Biochemist: The target is ureidoglycolate hydrolase: MSDATRELEALDIDKENFAPFGQVISPTGDGKHFDETDAQLVLDKGIPRFYIMRLERRGMAFGRIVHHAKVTQCLGSTQGQPWYMAVAKSDVETPSEENMQAFRIPPGVYIKLHCGTWHAGPLFDTPDQLDFANLELSDTNEVDFNCFDFEEEYSIKA

The starting design is an 89-residue minibinder: SLFEYYQELLNELKDRMKEILRGVLSKEQRKEIMRRYQEFQKKMHEEVSEFYEENGGGKNATEEELEEFIEELREKMKEFVEEVREEVQ

In silico complex, binder last:
Amino acid sequence: MSDATRELEALDIDKENFAPFGQVISPTGDGKHFDETDAQLVLDKGIPRFYIMRLERRGMAFGRIVHHAKVTQCLGSTQGQPWYMAVAKSDVETPSEENMQAFRIPPGVYIKLHCGTWHAGPLFDTPDQLDFANLELSDTNEVDFNCFDFEEEYSIKA
Amino acid sequence: SLFEYYQELLNELKDRMKEILRGVLSKEQRKEIMRRYQEFQKKMHEEVSEFYEENGGGKNATEEELEEFIEELREKMKEFVEEVREEVQ
């Protein structure tokens, strides 16, 4: 009844289903003109920081979700494995099963999160370690780490 | 680093709050405890942000100053947890 881990089914990410939470960054031709289909970035509230974030495998469960109000964080991995994220819209005050959506993101696909989008992840069940390109601000972790802890964990069902 | 110490403190708080929440509590008590927990986390975040900014983006704090700040924050966390524990006894 109430002791089971709560599950979120992952959707395969696409530009339409991710739109409330962010934008999907896919390859384009070198000559493509900049327009609204490109990720629309907010980077002017600090010093941009782009680095490779190495994460150890923690599995598909999470008990904490975070958001960043000052930046459109971008994330992606090219290491041949899909990865997962649970998200909620920026206007949600209390993340819950009713307002969260989980996504499966294939390798080579990058995402941009809208400012304030709640997110838990990157999560993955294999391999033991993955590297993620991560674009944020130099102080995101210190001044813009807005978290919410759930009473019970959620697990993303692949 | 400041963020690593802060993450450890957040995890300690989570563990202590889970102990309280394992008790026999009404739905209303659980909701109020979780509301206060989130409120306290926001206060901790504000303090960490303020410390970071006051110390030149963390570059001007000595290890001793960082450890002292974290210990002060841990004491506030312990006081909060005890306050909640006493209210549900």

How does it sit?

Structural biologist: Two helices face the target. On helix 1, binder F3 and L10 lie against target F145, while binder N11 and K14 hydrogen-bond to target R64 and G63. Helix 2 follows the target from E151, paired with binder R30, to D139, E142 and V143, covered by binder Y52. All structures and outcomes here are computed predictions, not measurements.

Biochemist: Should the first trial's binder substitutions, Q7→P and E53→L, go into affinity maturation?

Structural biologist: No; they are predicted to undermine binding badly. Binder L53 still touches target V143, but binder F3 and L10 lose target F145. Proline lacks the amide hydrogen a helix needs and may distort helix 1, though the two substitutions can't be separated.

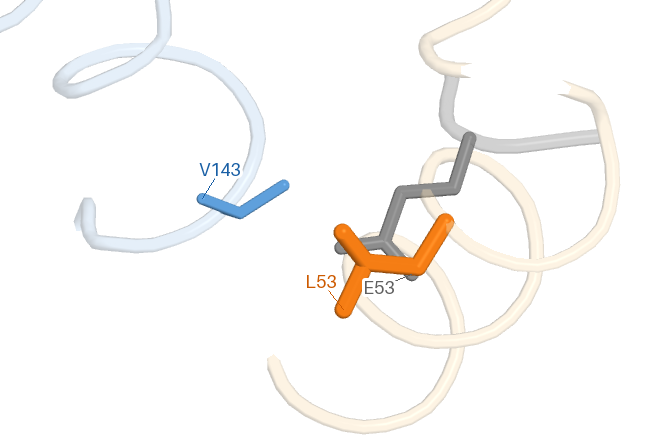
Binder E53→L beside target V143, with the old side chain gray, the new one orange and target residues blue. Here and below, any dashes link polar atoms that lie close in one sampled model; the discussion ignores those that don't recur across predictions.

Biochemist: What consequence do F3→M and V48→A have?

Structural biologist: Predicted binding becomes much weaker. Binder position 3 trades target F145 for E142, and position 48 loses its faint touch on that glutamate. Giving up a contact between aromatic rings is a plausible cost.

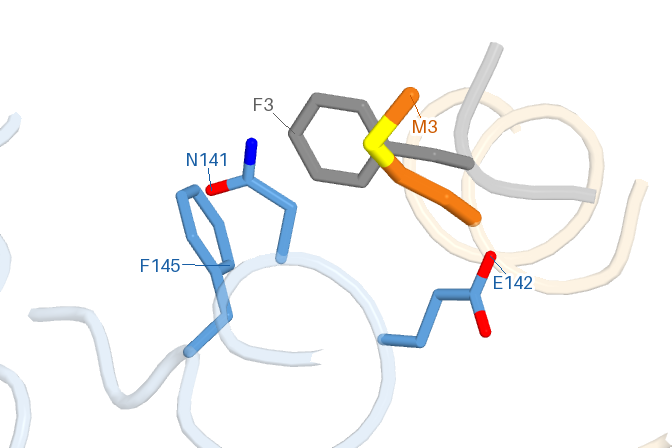
Binder F3→M with target N141, E142 and F145.

Biochemist: Do R30→K and S49→H weaken or strengthen binding?

Structural biologist: They weaken it, as modelled. Binder K30 keeps the salt bridge to target E151, and binder H49 still meets target V143. However, binder H45, a helical turn away, loses its hold on that valine, so the larger residue at 49 may crowd it.

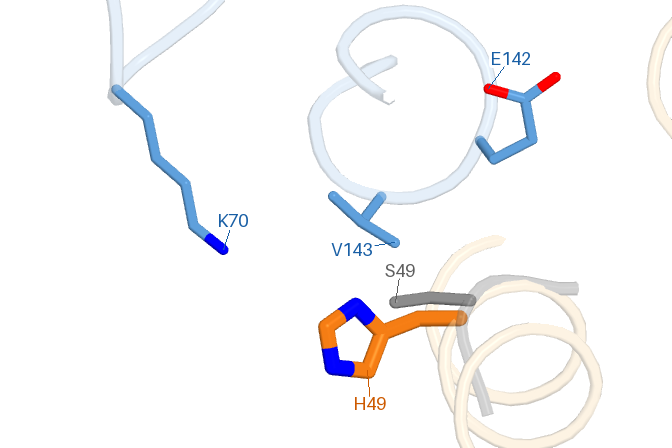
Binder S49→H with target K70, E142 and V143.

Biochemist: I'm tempted to drop Q38→F with Y52→R. Would I miss a better binder?

Structural biologist: No, drop it; predicted binding declines steeply. Binder F38 keeps target F148 and adds T94. Binder R52 forms a salt bridge with target E142 but leaves D139. A new charge pair may be a poor substitute for tyrosine's broad ring.

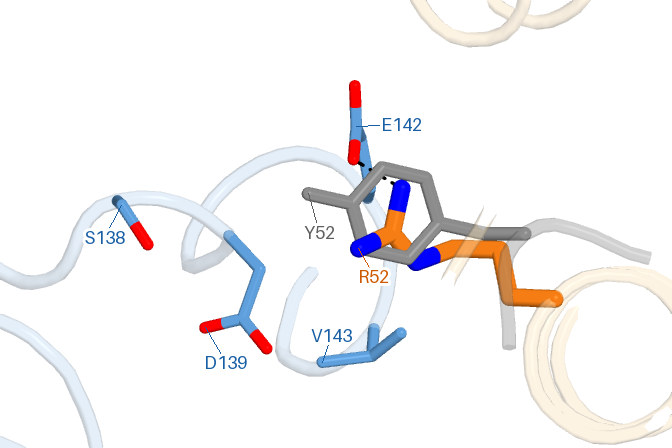
Binder Y52→R with target S138, D139, E142 and V143.

Biochemist: Should F3→I with Q41→R go forward?

Structural biologist: No; it is expected to hurt binding severely. Binder position 41 swaps a hydrogen bond to target D149 for a salt bridge and reaches the target's C147 backbone. Yet binder positions 3 and 10 both lose target F145, which may outweigh those gains.

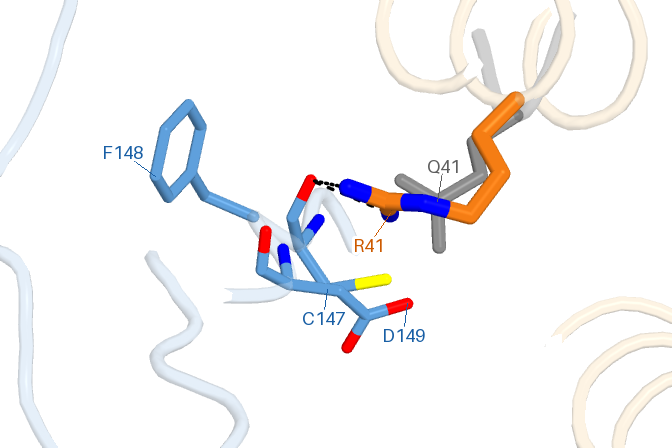
Binder Q41→R with target C147, F148 and D149.

Biochemist: What do Q41→L and S49→A do to binding?

Structural biologist: It becomes stronger in the prediction, making this the parent sequence for what follows. Binder L41 gives up the hydrogen bond to target D149 and instead nestles against that residue and C147. Binder A49 stays on target V143, and binder Q38 gains a bond to the target's D149 backbone. Both new residues are nonpolar and favor helices, so either could help.

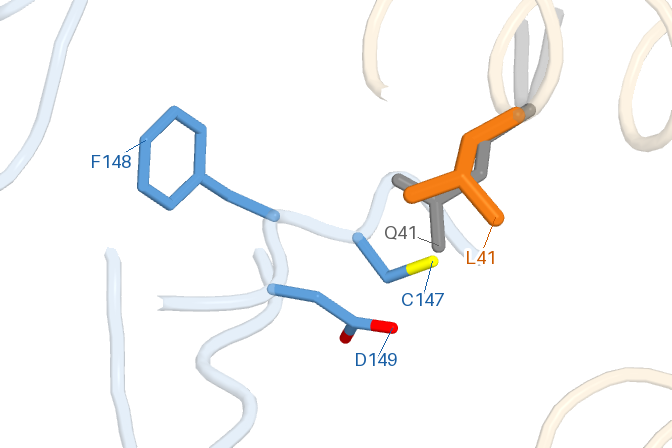
Binder Q41→L with target C147, F148 and D149.

Biochemist: Do F3→G and Y52→V strengthen or weaken that parent sequence's binding?

Structural biologist: They greatly weaken predicted binding. Binder G3 only grazes target N141 and E142, with nothing to offer F145. Binder V52 keeps target V143 but no longer reaches D139 or E142. Removing both rings probably leaves this patch poorly covered.

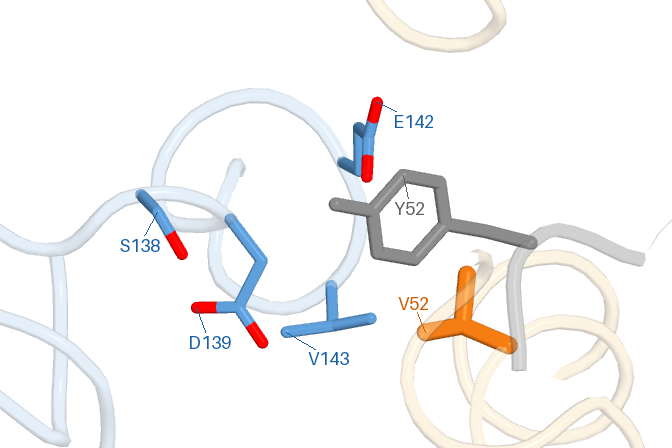
Binder Y52→V with target S138, D139, E142 and V143.

Biochemist: Would discarding M34→Y with L41→V mean missing a better binder?

Structural biologist: No; computed binding falls sharply. Binder Y34 adds target F150 and a bond to the E151 backbone. But the shorter binder V41 scarcely reaches target C147, and binder H45 loses target V143 and D144, suggesting that helix 2 sits less well.

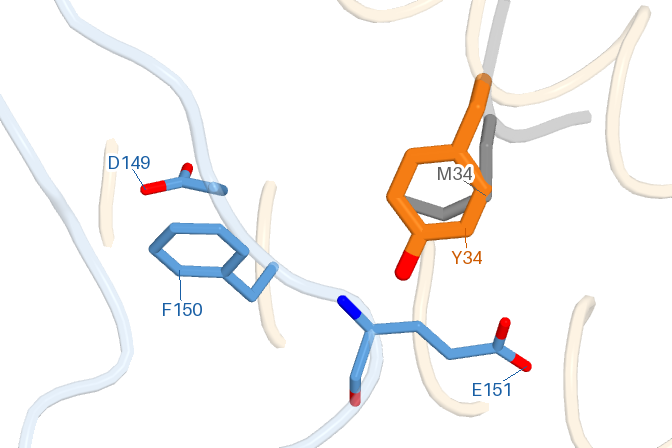
Binder M34→Y with target D149, F150 and E151.

Biochemist: Do Q7→Y and H45→Q belong in the maturation round?

Structural biologist: Yes; they are predicted to boost binding, and both join the parent sequence. Binder Y7 rests on target F145, as the glutamine had come to, and binder Y6 now joins it. Binder Q45 hydrogen-bonds to the target backbone at E142 and V143, where histidine used V143 and F145. Added aromatic packing or better-placed bonds could explain it.

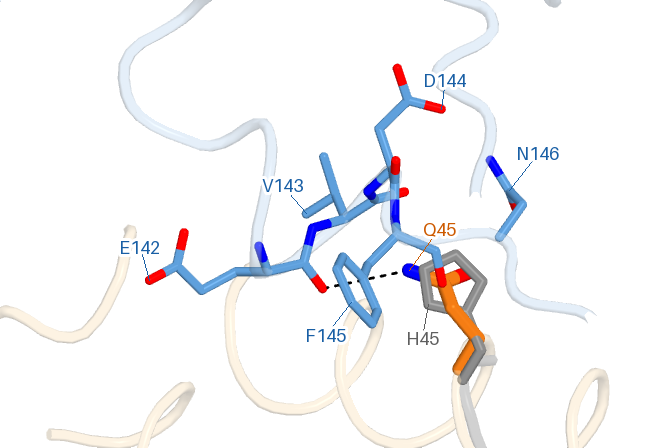
Binder H45→Q with target residues E142 through N146.

Biochemist: How do Y6→S and V48→Y affect binding?

Structural biologist: Modelled binding becomes far weaker. Binder Y48 presses on target E142, which valine only brushed, but binder S6 loses target F145, and binder Q45 loses its bond to target V143. The new ring apparently doesn't compensate.

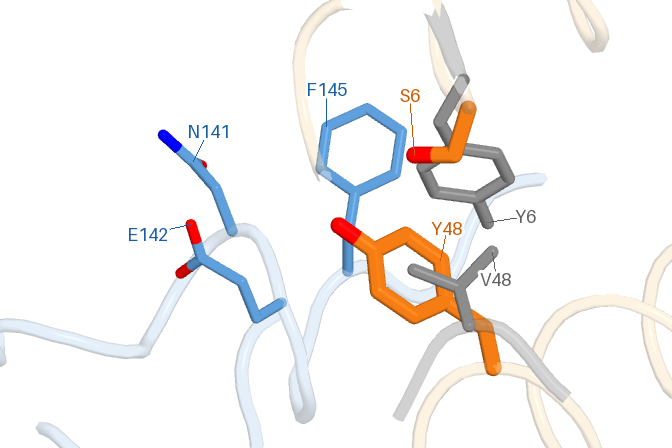
Binder V48→Y and Y6→S with target N141, E142 and F145.

Biochemist: Does F3→G with N11→Q weaken or strengthen it?

Structural biologist: It weakens predicted binding by a wide margin. Binder Q11 preserves the hydrogen bond to target R64, and the binder's G3 backbone bonds to target E142. But binder positions 3, 6 and 7 all leave target F145, hinting that the phenylalanine at 3 helps seat its neighbors.

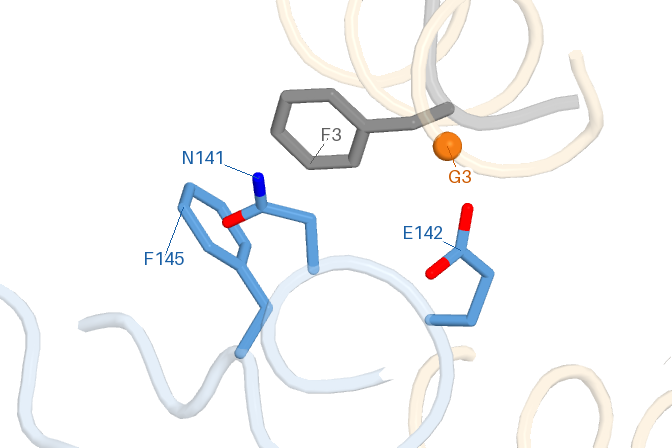
Binder F3→G with target N141, E142 and F145.

Biochemist: If I drop V24→P with Q38→N, am I missing a better binder?

Structural biologist: Yes, keep it; it is predicted to bind better and becomes the parent sequence. Binder position 24, in a loop, has no lasting target contact before or after. Binder N38 retains glutamine's contacts with target F148 and the D149 backbone, so the substituted residues' contacts don't explain the gain. Elsewhere, binder K14, R30 and M34 gain packing on target D149, E151 and F150 respectively, while binder Y6 leaves target F145. Proline might stiffen the loop and adjust the helices.

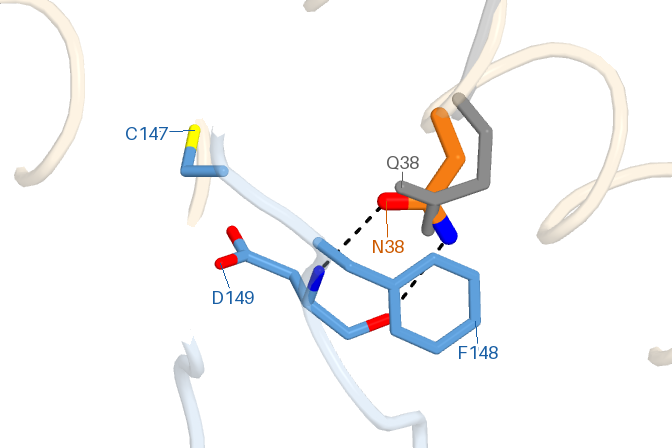
Binder Q38→N with target C147, F148 and D149.

Biochemist: Should L2→H and N11→S enter affinity maturation?

Structural biologist: No; they undermine computed binding. Binder H2 loses a marginal contact with target E142, and binder S11, probably too short, loses the hydrogen bond to target R64. Binder F3 also slips off target F145, and binder K14 releases target G63.

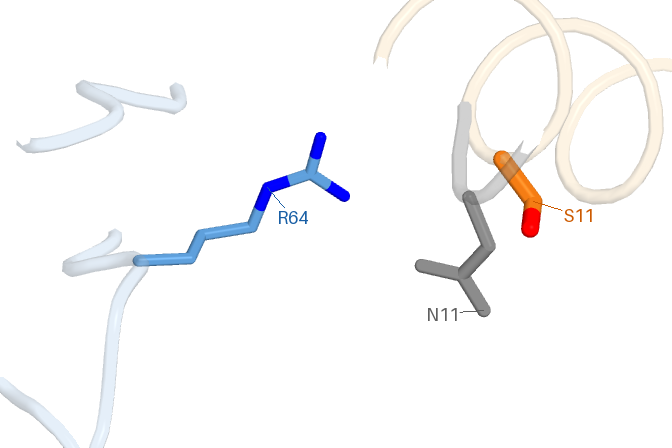
Binder N11→S with target R64.

Biochemist: What follows from F3→L and N38→S?

Structural biologist: Binding is expected to become much weaker. Binder L3 touches target N141 and E142 but misses F145. Binder S38 keeps target F148 but loses the bond to the D149 backbone. Either loss could matter.

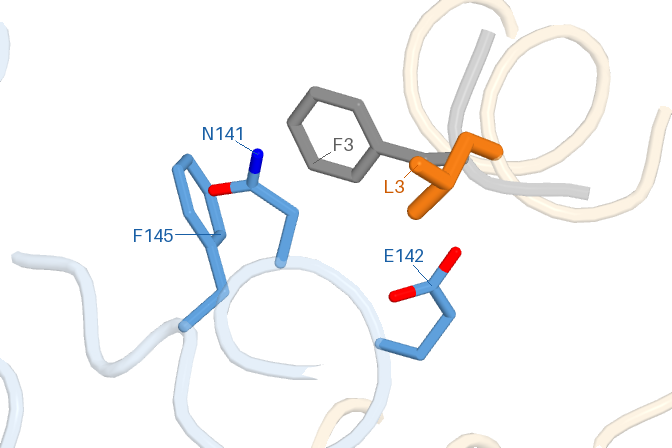
Binder F3→L with target N141, E142 and F145.

Biochemist: Is binding stronger or weaker with R30→K and Y52→K?

Structural biologist: Weaker, by prediction. Binder K30 still touches target E151, this time without the salt bridge. Binder K52 pairs with target E142 but abandons D139, as arginine did, again suggesting that charge doesn't replace the ring.

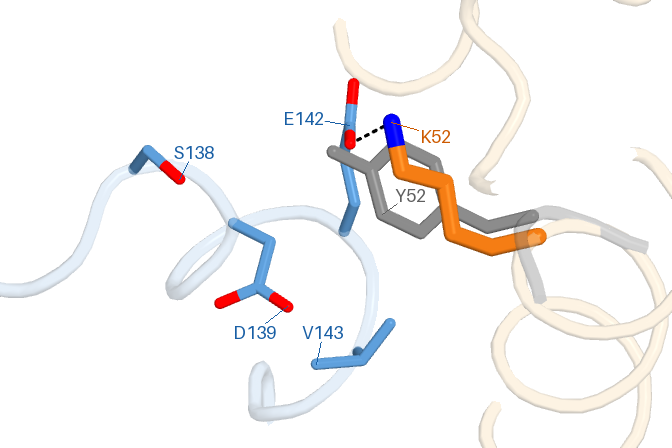
Binder Y52→K with target S138, D139, E142 and V143.

Biochemist: Would leaving out Y7→W with L41→Y cost me a better binder?

Structural biologist: No, leave it out; predicted binding drops heavily. Binder W7 keeps target F145 and adds R64, while binder Y41 keeps leucine's contacts and hydrogen-bonds to target R64 and D149. However, binder K14 loses target G63 and D149, perhaps displaced by the larger rings.

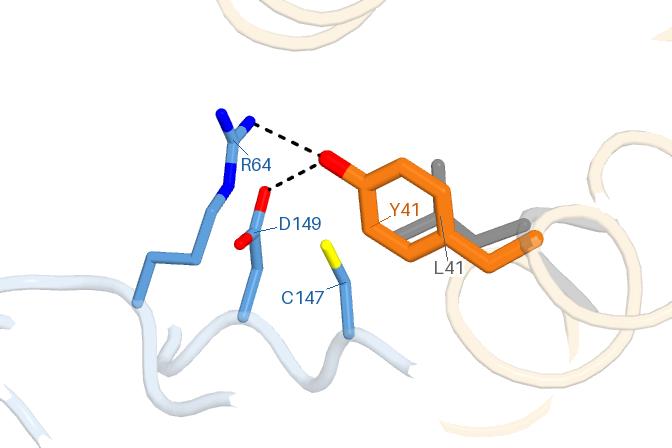
Binder L41→Y with target R64, C147 and D149.

Biochemist: Which design comes out best overall?

Structural biologist: The one carrying Q7→Y, V24→P, Q38→N, Q41→L, H45→Q and S49→A. It is predicted to bind far better than the start, with a confidently modelled interface.

Its sequence is: SLFEYYYELLNELKDRMKEILRGPLSKEQRKEIMRRYNEFLKKMQEEVAEFYEENGGGKNATEEELEEFIEELREKMKEFVEEVREEVQ

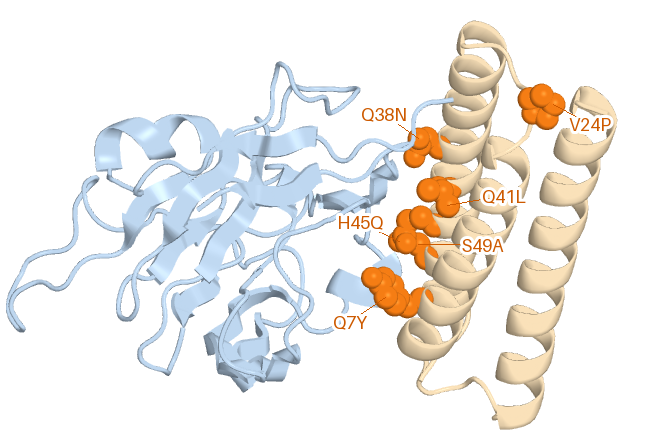
The whole final complex, with the target pale blue, the binder pale orange and side chains that differ from the start as orange spheres.

Biochemist: So what does this target want from a binder?

Structural biologist: Substitutions came in pairs, so each preference is an inference. The predictions favor aromatic cover: binder F3 and Y7 on target F145, and binder Y52 across target D139, E142 and V143. They favor modest nonpolar side chains along helix 2, with binder L41 on target C147 and binder A49 on target V143. Amides suit the target's accessible backbone, with binder N38 bonding to target D149, and binder Q45 to target E142 and V143. Around these, the best design keeps binder N11 on target R64, binder K14 on target G63, binder Y37 on target D149 and binder R30 on target E151.

The predictions argue against replacing binder F3, even with another hydrophobic residue, exchanging Y52 for valine or a positive charge, and shortening N11 or N38 to serine. Proline appears acceptable in the loop but risky in helix 1. Extra bulk at binder positions 41, 48 and 49 is also disfavored: in those trials, any new contacts came with the loss of existing ones.